Student: The target is interleukin-1, with this sequence: MSFLEDSGVKMESEDWERDEPHGCSEDLARSPLEPGPSLTSISSAHSCPKVKALYPEKFSIHDQDHKVLVLDSDTLRAVPFKTYIRPEMFFVLASSLSSASKEKGSPILLAVCKGELCLCCEKDKRQSQPSLQLKKKKLTNLAAQKESARQPFIFYRTKVGSQNRLESAAHPGWFICTSCNSGEPVGVTNVLGKRKHTEFSFHRAETSPSEVSG

The starting minibinder is: GRRRRYIRRVRREFRRFRRRYRRTGDFGGSYHRFGQAIDAAGVFDAFSDEEPGRIFSNFNDRIDHYGDDDNRVVLRQMLRLERSLIRVLRQ

Here is the predicted structure of the unmutated complex.
């Protein structure tokens, strides 16, 4: 008579372990040098090895004036660090361009918001100048698109001493910049000089635990 | 005293932070407004050392680890941050 006490133990273990990710790995994956994708019927492949090899590097980015970058709503801004400030984490992937050369620096894709908002330099028909925009795109999906779709999102990373410049591939001569004034949006400029900061330090995340080691 | 006022202000600002976050879904904006309000109220002057920096660093580490896209997770971390700040304000 004792079977009525349900003992509904709930701890069912949890979770994802059980529902193993099937993300339909047959998404294919791999791609040969440039073969027609049509023959990539990898539906039977286990996981897409290519997807697993795409791990964005994570950085905190500071400008020349030591301001940190934060995402306020849908706008990236440069602010002085304070105890409560939460610097935005940048996700970076190398990308290729057929016109790239080593003199131009390393072509990269940049995203914030866990890789869900990609930085883009574009010119709207309402503007006579290009501007920096955040586009809702998954960084790893963008990285797999063809060159023409990637180009507005590519920036050339060039070392300048211990700092970096980030030049738009789609708009040569335009660099990511911050204002010398705090709290203003991050943008792009084609005028290098004192009123805009165009050099940034990249601070890798997830390295040894010595986070602020402190 | 002054510490009791800081504690009341911290609780009020956390209520506003949670309300704004629930209404908008915008963690980053809600967090920034919370931090600005706490800073402007002088709450950080009540601490004698780097303890608030460590408290916020631990909070940020947890948000980075668990994410900010699950409301229950975020609200739990907000509660933990609130408790930590109040505990230090009380000694």
């Amino acid at each position: 008579m004792s079977f009525l006490e349900d003992s509904g133990v709930k701890m069912e273990s949890e979770d994802w372990e059980r529902d193993e990710p099937h993300g339909c790995s047959e998404d294919l994956a791999r791609s040969p040098l440039e073969p027609g994708p049509s023959l990539t019927s990898i539906s039977s492949a286990h996981s897409c090895p290519k997807v697993k090899a795409l791990y964005p590097e994570k950085f905190s980015i500071h400008d020349q004036d030591h301001k940190v970058l934060v995402l306020d709503s849908d706008t990236l801004r440069a602010v002085p660090f304070k105890t409560y400030i939460r610097p935005e984490m940048f996700f970076v992937l190398a990308s290729s361009l057929s016109s790239a050369s080593k003199e131009k620096g390393s072509p990269i894709l940049l995203a914030v918001c866990k890789g869900e908002l990609c930085l883009c330099c574009e010119k709207d028909k309402r503007q006579s100048q290009p501007s920096l925009q955040l586009k809702k795109k998954k960084l790893t999906n963008l990285a797999a698109q063809k060159e023409s779709a990637r180009q507005p999102f590519i920036f050339y990373r060039t070392k300048v001493g211990s700092q970096n410049r980030l030049e738009s591939a789609a708009h040569p001569g335009w660099f990511i910049c911050t204002s010398c004034n705090s709290g203003e949006p991050v943008g792009v400029t084609n005028v290098l000089g004192k009123r805009k900061h165009t050099e940034f330090s990249f601070h890798r995340a997830e390295t040894s635990p010595s986070e602020v080691s402190g | 005293g002054r510490r009791r006022r800081y504690i009341r202000r911290v609780r009020r600002e956390f209520r506003r932070f949670r309300r704004r976050y629930r209404r908008t879904g915008d963690f980053g904006g809600s967090y920034h407004r919370f931090g600005q309000a706490i800073d402007a109220a002088g709450v950080f002057d009540a601490f004698s050392d780097e303890e608030p920096g460590r408290i916020f660093s631990n909070f940020n580490d947890r948000i980075d680890h668990y994410g900010d896209d699950d409301n229950r997770v975020v609200l739990r971390q907000m509660l933990r941050l609130e408790r930590s700040l109040i505990r230090v304000l009380r000694q």

Tutor: Every structure and binding outcome discussed here is computed, not measured.

Student: The first candidate combines p.Asp26Thr and p.Ile63Gln. Binder Asp26, in a loop, hydrogen-bonds to target Ser73, and Ile63, in helix 3, rests against target Arg86. Is the predicted effect on affinity enhancing, neutral or detrimental?

Tutor: Strongly detrimental, so the starting design remains the incumbent. The candidate has no reliable bound position. Disturbing either contact could be responsible, and the pair does not separate them.

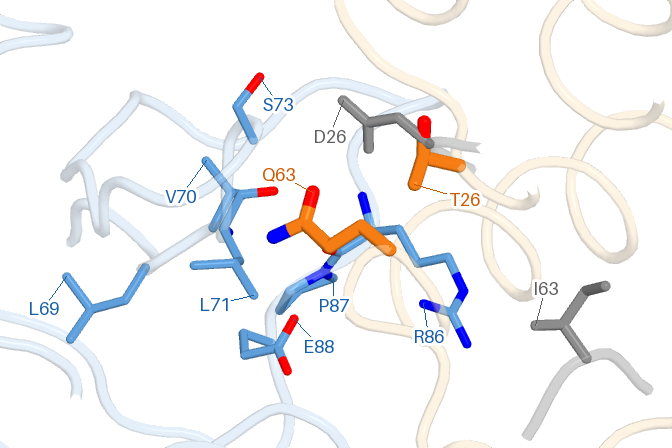
Replacements p.Asp26Thr and p.Ile63Gln on the earlier pose, with old side chains gray, new ones orange, and target residues, including Ser73 and Arg86, blue. These views use one predicted model apiece and draw its polar contacts as dashes; the text follows the consensus of the predictions, so the two can differ.

Student: In helix 2, binder Tyr31 hydrogen-bonds to the backbone of target Tyr84 and lies against that residue and target Arg86. Is p.Tyr31Val bad news for binding?

Tutor: No, good news: predicted binding rises, and this becomes the incumbent. Valine only grazes target Tyr84, and the binder adopts a different pose. The reduced local contacts do not explain the gain.

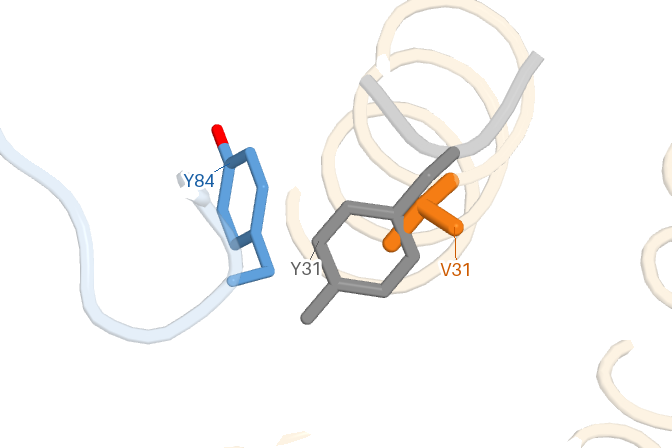
Replacement p.Tyr31Val beside target Tyr84.

Student: Neither binder Arg23, in helix 1, nor Gly28, in helix 2, touches the target consistently. After p.Arg23His and p.Gly28Ser, does the binder attach better?

Tutor: Yes, it is predicted to attach better, and both replacements are kept. The pose shifts, with His23 still making no lasting contact and Ser28 brushing target Leu71 and Arg86. A small polar side chain may suit that spot, but neither replacement can take the credit alone.

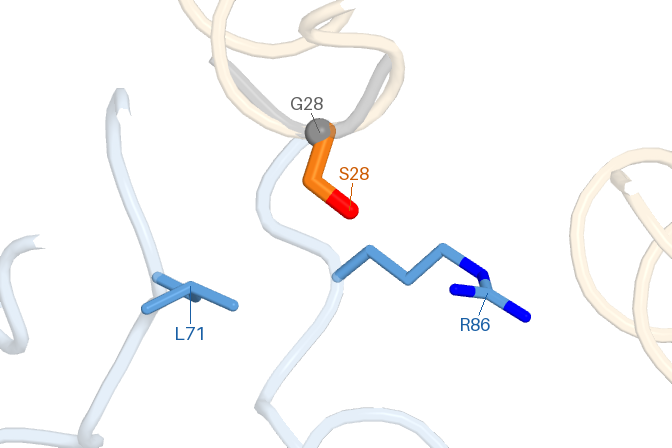
Replacement p.Gly28Ser with target Leu71 and Arg86.

Student: Binder His32, in helix 2, sits against target Val70, Ile85 and Arg86, and hydrogen-bonds to that arginine's backbone. Is binding enhanced by p.His32Tyr?

Tutor: Yes, modelled binding is enhanced, giving a new incumbent. In a different pose, Tyr32 gives up the backbone bond and lies across target Val70, Asp72, Val79 and Ile85. The larger ring probably covers this mostly hydrophobic patch better.

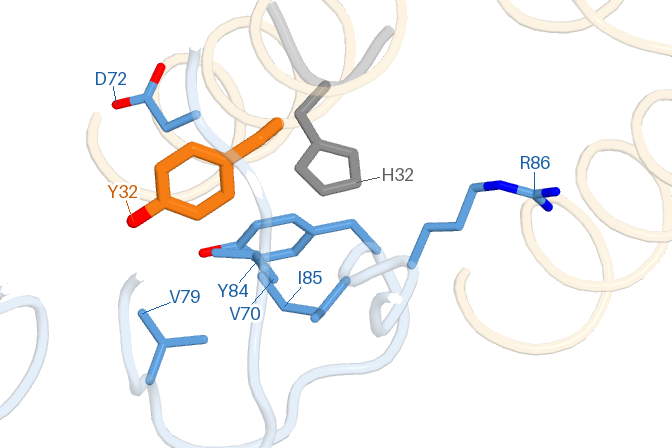
Replacement p.His32Tyr among target Val70, Asp72, Val79, Tyr84, Ile85 and Arg86.

Student: Binder Ser28 now hydrogen-bonds to the backbone of target Leu71, while Gly35, also in helix 2, just reaches target Tyr84. Do p.Ser28Tyr and p.Gly35Leu make a better or a worse binder?

Tutor: A far worse binder, by prediction, and neither is kept. No dependable pose emerges. Both add bulk close to the target, so crowding is plausible, as is loss of the serine's hydrogen bond.

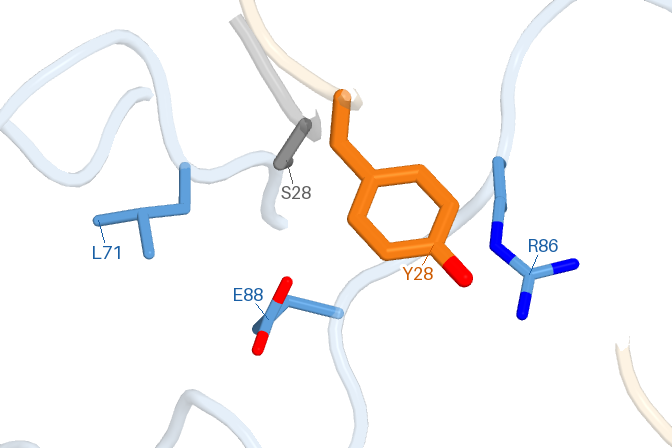
Replacement p.Ser28Tyr on the earlier pose, with target Leu71, Arg86 and Glu88.

Student: In helix 3, binder Gly53 skims target Thr83, and His65 has no stable target contact. Say what p.Gly53Ala with p.His65Arg does to the interaction.

Tutor: The pair greatly loosens the predicted interaction, so the incumbent stands. Ala53 rests on target Thr83, while Arg65 finds no regular partner. As the pose shifts, binder Asn60 gains a backbone hydrogen bond with target Arg86, but binder Tyr32 leaves target Val70. That loss may matter, though the blame cannot be assigned to either replacement.

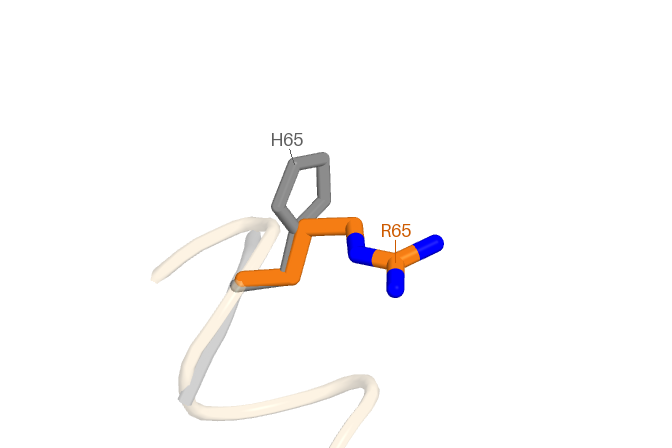
Replacement p.His65Arg, with no target residue near enough to draw.

Student: Next come p.Ser28Pro and p.Asn60Ser. Binder Ser28 bonds to the backbone of target Leu71, and Asn60, in helix 3, touches and hydrogen-bonds to target Arg86. How would you classify the effect on affinity?

Tutor: Severely detrimental in the prediction, and both are dropped. The binder sits differently, with Pro28 against target Leu71 but lacking the hydrogen bond, and Ser60 hardly reaching target Arg86. Proline cannot donate a hydrogen bond and serine is shorter than asparagine, so lost polar contacts are a likely cause.

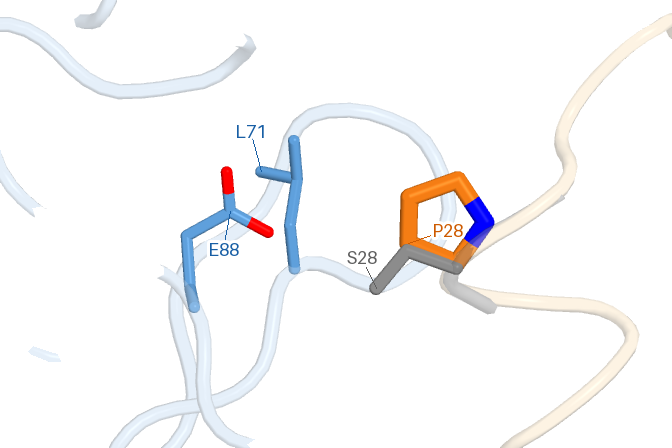
Replacement p.Ser28Pro with target Leu71 and Glu88.

Student: Back to binder Gly53 and its faint contact with target Thr83. Is p.Gly53Asn bad news?

Tutor: Yes, predicted binding suffers badly, and glycine stays. Asn53 presses on target Thr83 and the pose shifts. Binder Asp68 gains contact with target Lys114, and binder Asp26 escapes the like charge of target Asp72, but binder Ser28 loses its bond to target Leu71. Asparagine may be too large or polar here to preserve the fit elsewhere.

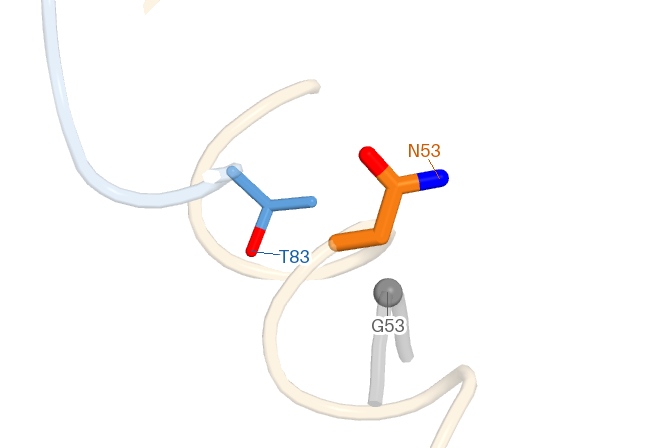
Replacement p.Gly53Asn beside target Thr83.

Student: In helix 3, binder Phe56 lies against target Thr83 and Tyr84, while Tyr66 makes no persistent target contact. Is binding enhanced by p.Phe56Leu with p.Tyr66Val?

Tutor: No, computed binding is sharply diminished, and the incumbent is unchanged. The candidate cannot be placed with confidence. Leucine may be a poor substitute for the broad aromatic face, or valine may destabilize the helix.

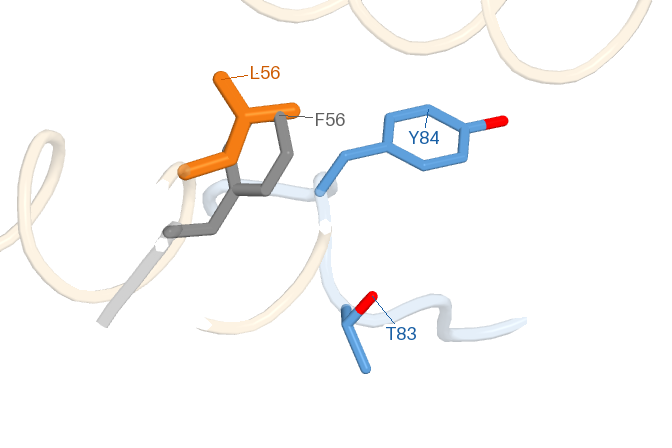
Replacement p.Phe56Leu on the earlier pose, with target Thr83 and Tyr84.

Student: Binder Tyr21, in helix 1, has no sustained contact with the target. Does p.Tyr21Phe make a better or a worse binder?

Tutor: A better binder, as modelled, and it becomes the incumbent. Phe21 also lacks a sustained contact, although the pose shifts. Removing the hydroxyl might alter the binder's own packing, but the interface contacts offer no explanation.

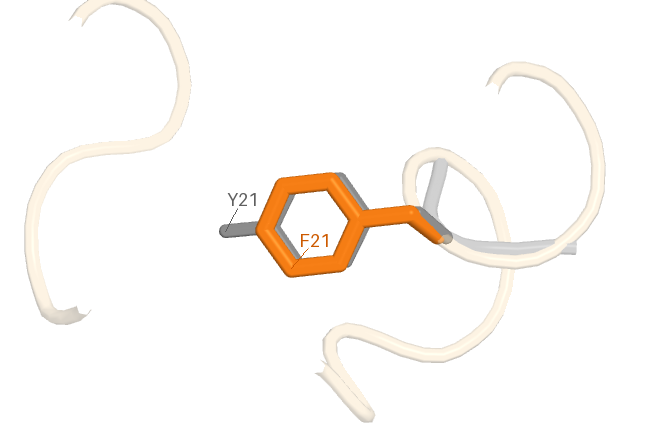
Replacement p.Tyr21Phe, with no target residue near enough to draw.

Student: Binder Gln36, in helix 2, grazes target Tyr84, and Gly53 still skims target Thr83. Say what p.Gln36Val with p.Gly53Ala does to the interaction.

Tutor: The pair tightens the predicted interaction, and both carry forward. In a shifted pose, Val36 only grazes target Tyr84, while Ala53 settles against target Thr83. Alanine adds a methyl group and favors a helix, which may help. Yet it also appears in the much poorer candidate with p.His65Arg, so the accompanying replacement or the background evidently matters.

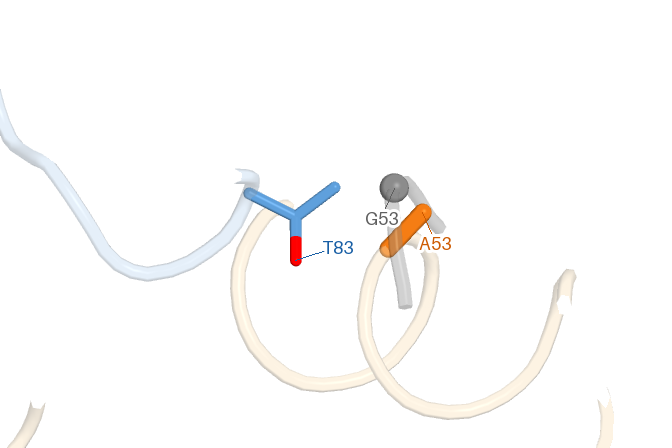
Replacement p.Gly53Ala beside target Thr83.

Student: Binder Val31 now lightly touches target Arg86, and Pro52, in helix 3, lightly touches target Thr83. After p.Val31Tyr and p.Pro52Met, does the binder attach better?

Tutor: Yes, it is expected to attach better, and this is the new incumbent. The pose shifts, and the restored Tyr31 bonds to the backbone of target Tyr84 while lying against target Tyr84 and Arg86. Met52 makes fuller contact with target Thr83. Either could help. Since valine outranks tyrosine in the starting background, tyrosine's value may depend on its surroundings, or methionine may supply the gain.

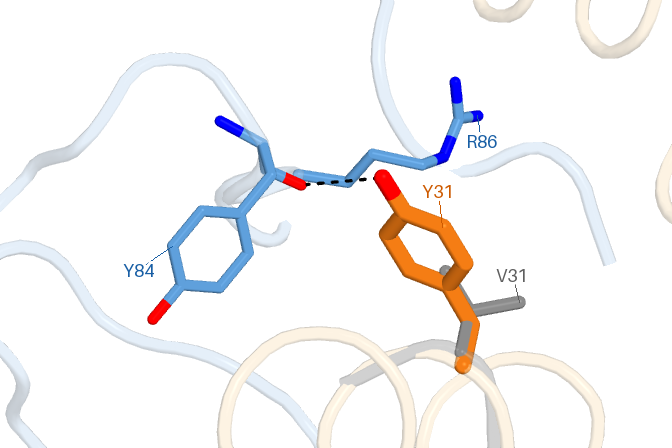
Replacement p.Val31Tyr with target Tyr84 and Arg86.

Student: Binder Ile63 still rests against target Arg86. Is binding enhanced by p.Ile63Met?

Tutor: No, predicted binding is essentially unaltered, so isoleucine stays. Met63 keeps the same contact in a shifted pose. Either hydrophobic side chain seems able to lie along the arginine.

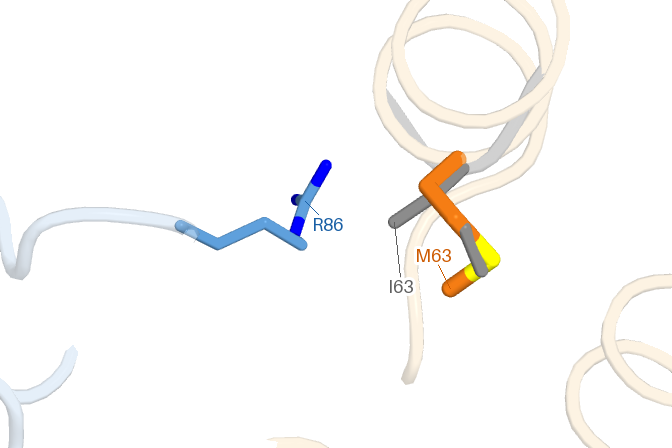
Replacement p.Ile63Met beside target Arg86.

Student: Binder Val36 has only glancing contact with target Tyr84. Does p.Val36Ser make a better or a worse binder?

Tutor: Neither; predicted binding stays comparable, and valine is retained. Ser36 sits more closely against target Tyr84, and the shifted pose separates binder Arg33 from the like-charged target Arg77. With no net benefit, this position appears fairly tolerant.

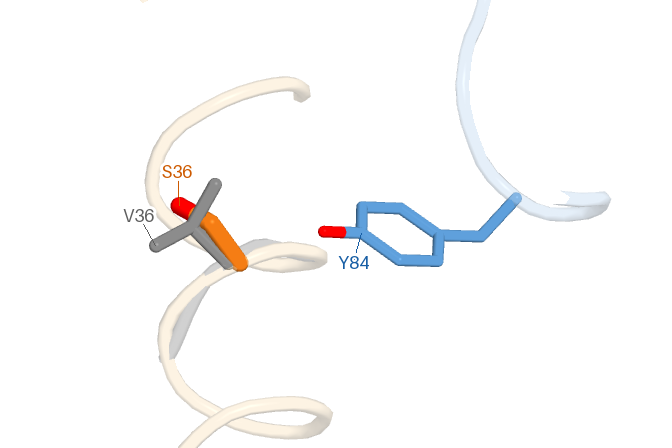
Replacement p.Val36Ser beside target Tyr84.

Student: Binder Asp64, in helix 3, forms a salt bridge with target Arg86. Say what p.Asp64Leu does to the interaction.

Tutor: Nothing notable; the modelled interaction holds, as does the incumbent. The pose shifts, and Leu64 has no lasting target contact. The bridge may contribute little because pairing charges also costs them favorable contact with water.

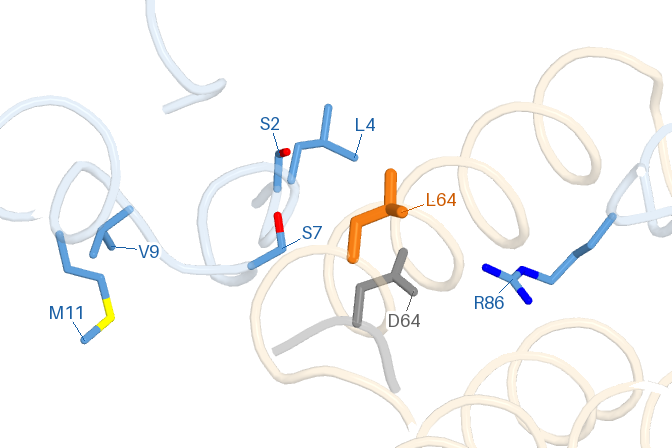
Replacement p.Asp64Leu with target residues including Val9, Met11 and Arg86.

Student: Binder Asp39, in helix 2, forms a salt bridge with target Lys82 and both touches and hydrogen-bonds to target Tyr84. Binder His65 now leans on target Met11. Is p.Asp39Asn with p.His65Ser enhancing, neutral or detrimental?

Tutor: Neutral for predicted affinity, and neither is adopted. Asn39 stays against target Tyr84 without either polar link, and Ser65 loses target Met11. In the shifted pose, binder Ser28 no longer nestles against target Leu71, while binder Arg33 moves away from target Arg77. The lost contacts may be minor, or reduced repulsion may offset them.

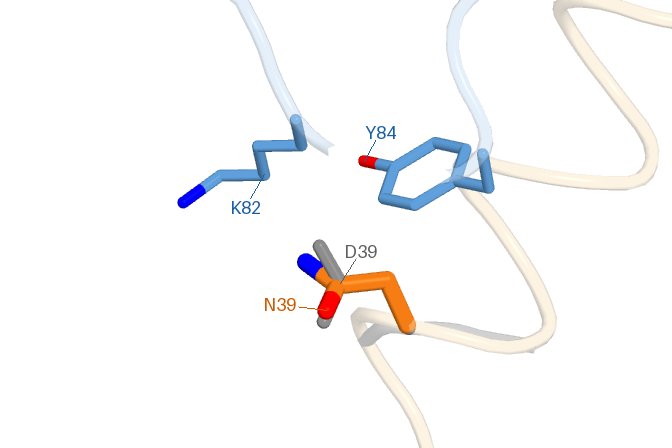
Replacement p.Asp39Asn with target Lys82 and Tyr84.

Student: Binder Asp69 lies in a loop without a regular target partner. Is p.Asp69Glu bad news for binding?

Tutor: No, the prediction is neutral news, and aspartate remains. The pose shifts and the longer Glu69 just reaches target Lys114, probably too marginally to matter.

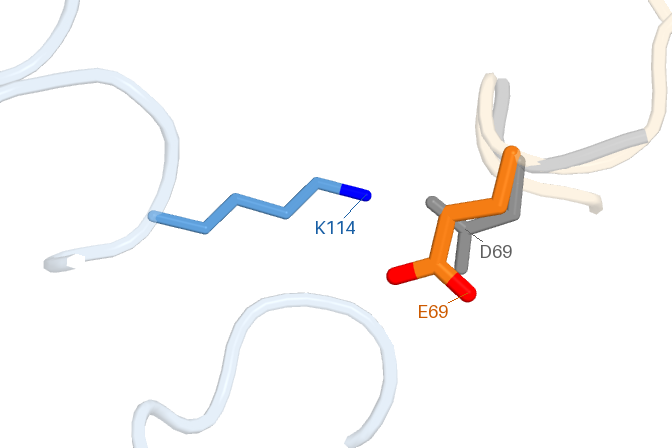
Replacement p.Asp69Glu near target Lys114.

Student: Binder Phe56 covers target Thr83 and Tyr84, and Ile63 lies along target Arg86. After p.Phe56Ser and p.Ile63Gln, does the binder attach better?

Tutor: No, it is predicted to attach far less well, and the incumbent stays. No trustworthy pose is found. Both replacements exchange a hydrophobic contact residue for a polar one. Every candidate that removes Phe56 or introduces Gln63 fares very poorly, which suggests these sites matter, although neither change appears alone.

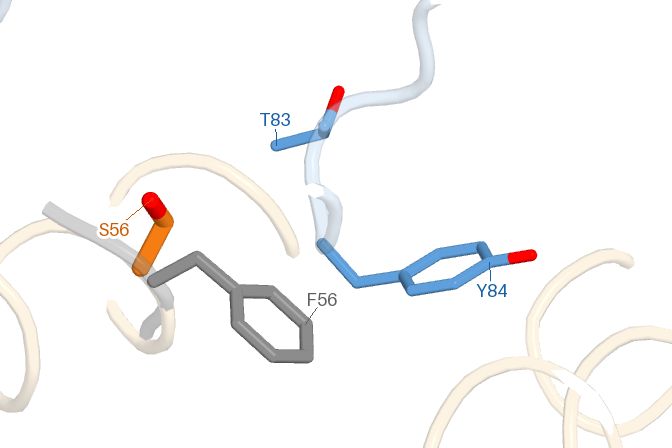
Replacement p.Phe56Ser on the earlier pose, with target Thr83 and Tyr84.

Student: Which design ranks best overall?

Tutor: The incumbent, with this sequence: GRRRRYIRRVRREFRRFRRRFRHTGDFSGSYYRFGVAIDAAGVFDAFSDEEMARIFSNFNDRIDHYGDDDNRVVLRQMLRLERSLIRVLRQ

It carries p.Tyr21Phe, p.Arg23His, p.Gly28Ser, p.His32Tyr, p.Gln36Val, p.Pro52Met and p.Gly53Ala, with Tyr31 as in the start. Its predicted binding is far better than the starting design's, and its interface is modelled with confidence.

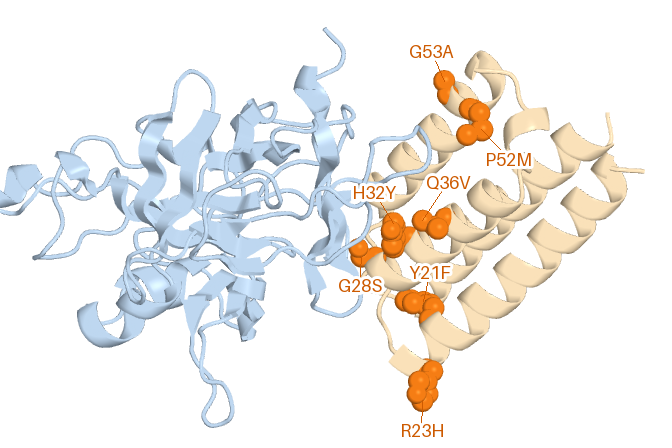
The whole final complex, with the target pale blue, the binder pale orange, and side chains that differ from the start as orange spheres.

Student: What does this target want from a binder?

Tutor: The predictions favor hydrophobic and aromatic cover for the target loop from Thr83 to Arg86. Binder Met52 and Phe56 meet target Thr83; binder Tyr31, Phe44 and Phe56 surround target Tyr84; and isoleucine or methionine at binder position 63 lies along target Arg86. The clearest single gain at the interface comes from tyrosine at binder position 32, over target Val70, Val79 and Ile85.

The favored designs also keep compact hydrogen-bonding side chains: binder Asp26 for target Ser73, binder Ser28 for the backbone of target Leu71, and binder Asn60 for target Arg86. The evidence for these comes from paired replacements. The salt bridges from binder Asp39 and Asp64 look more dispensable, and binder positions 36 and 69 tolerate the alternatives tried. Phenylalanine is favored over tyrosine at binder position 21, for no evident interface reason.

The predictions argue against asparagine at binder position 53, where glycine or alanine can be accommodated. With less certainty about the individual culprits, they also disfavor bulk at binder positions 28 and 35, proline at 28, arginine at 65, glutamine at 63 and loss of the aromatic ring at 56.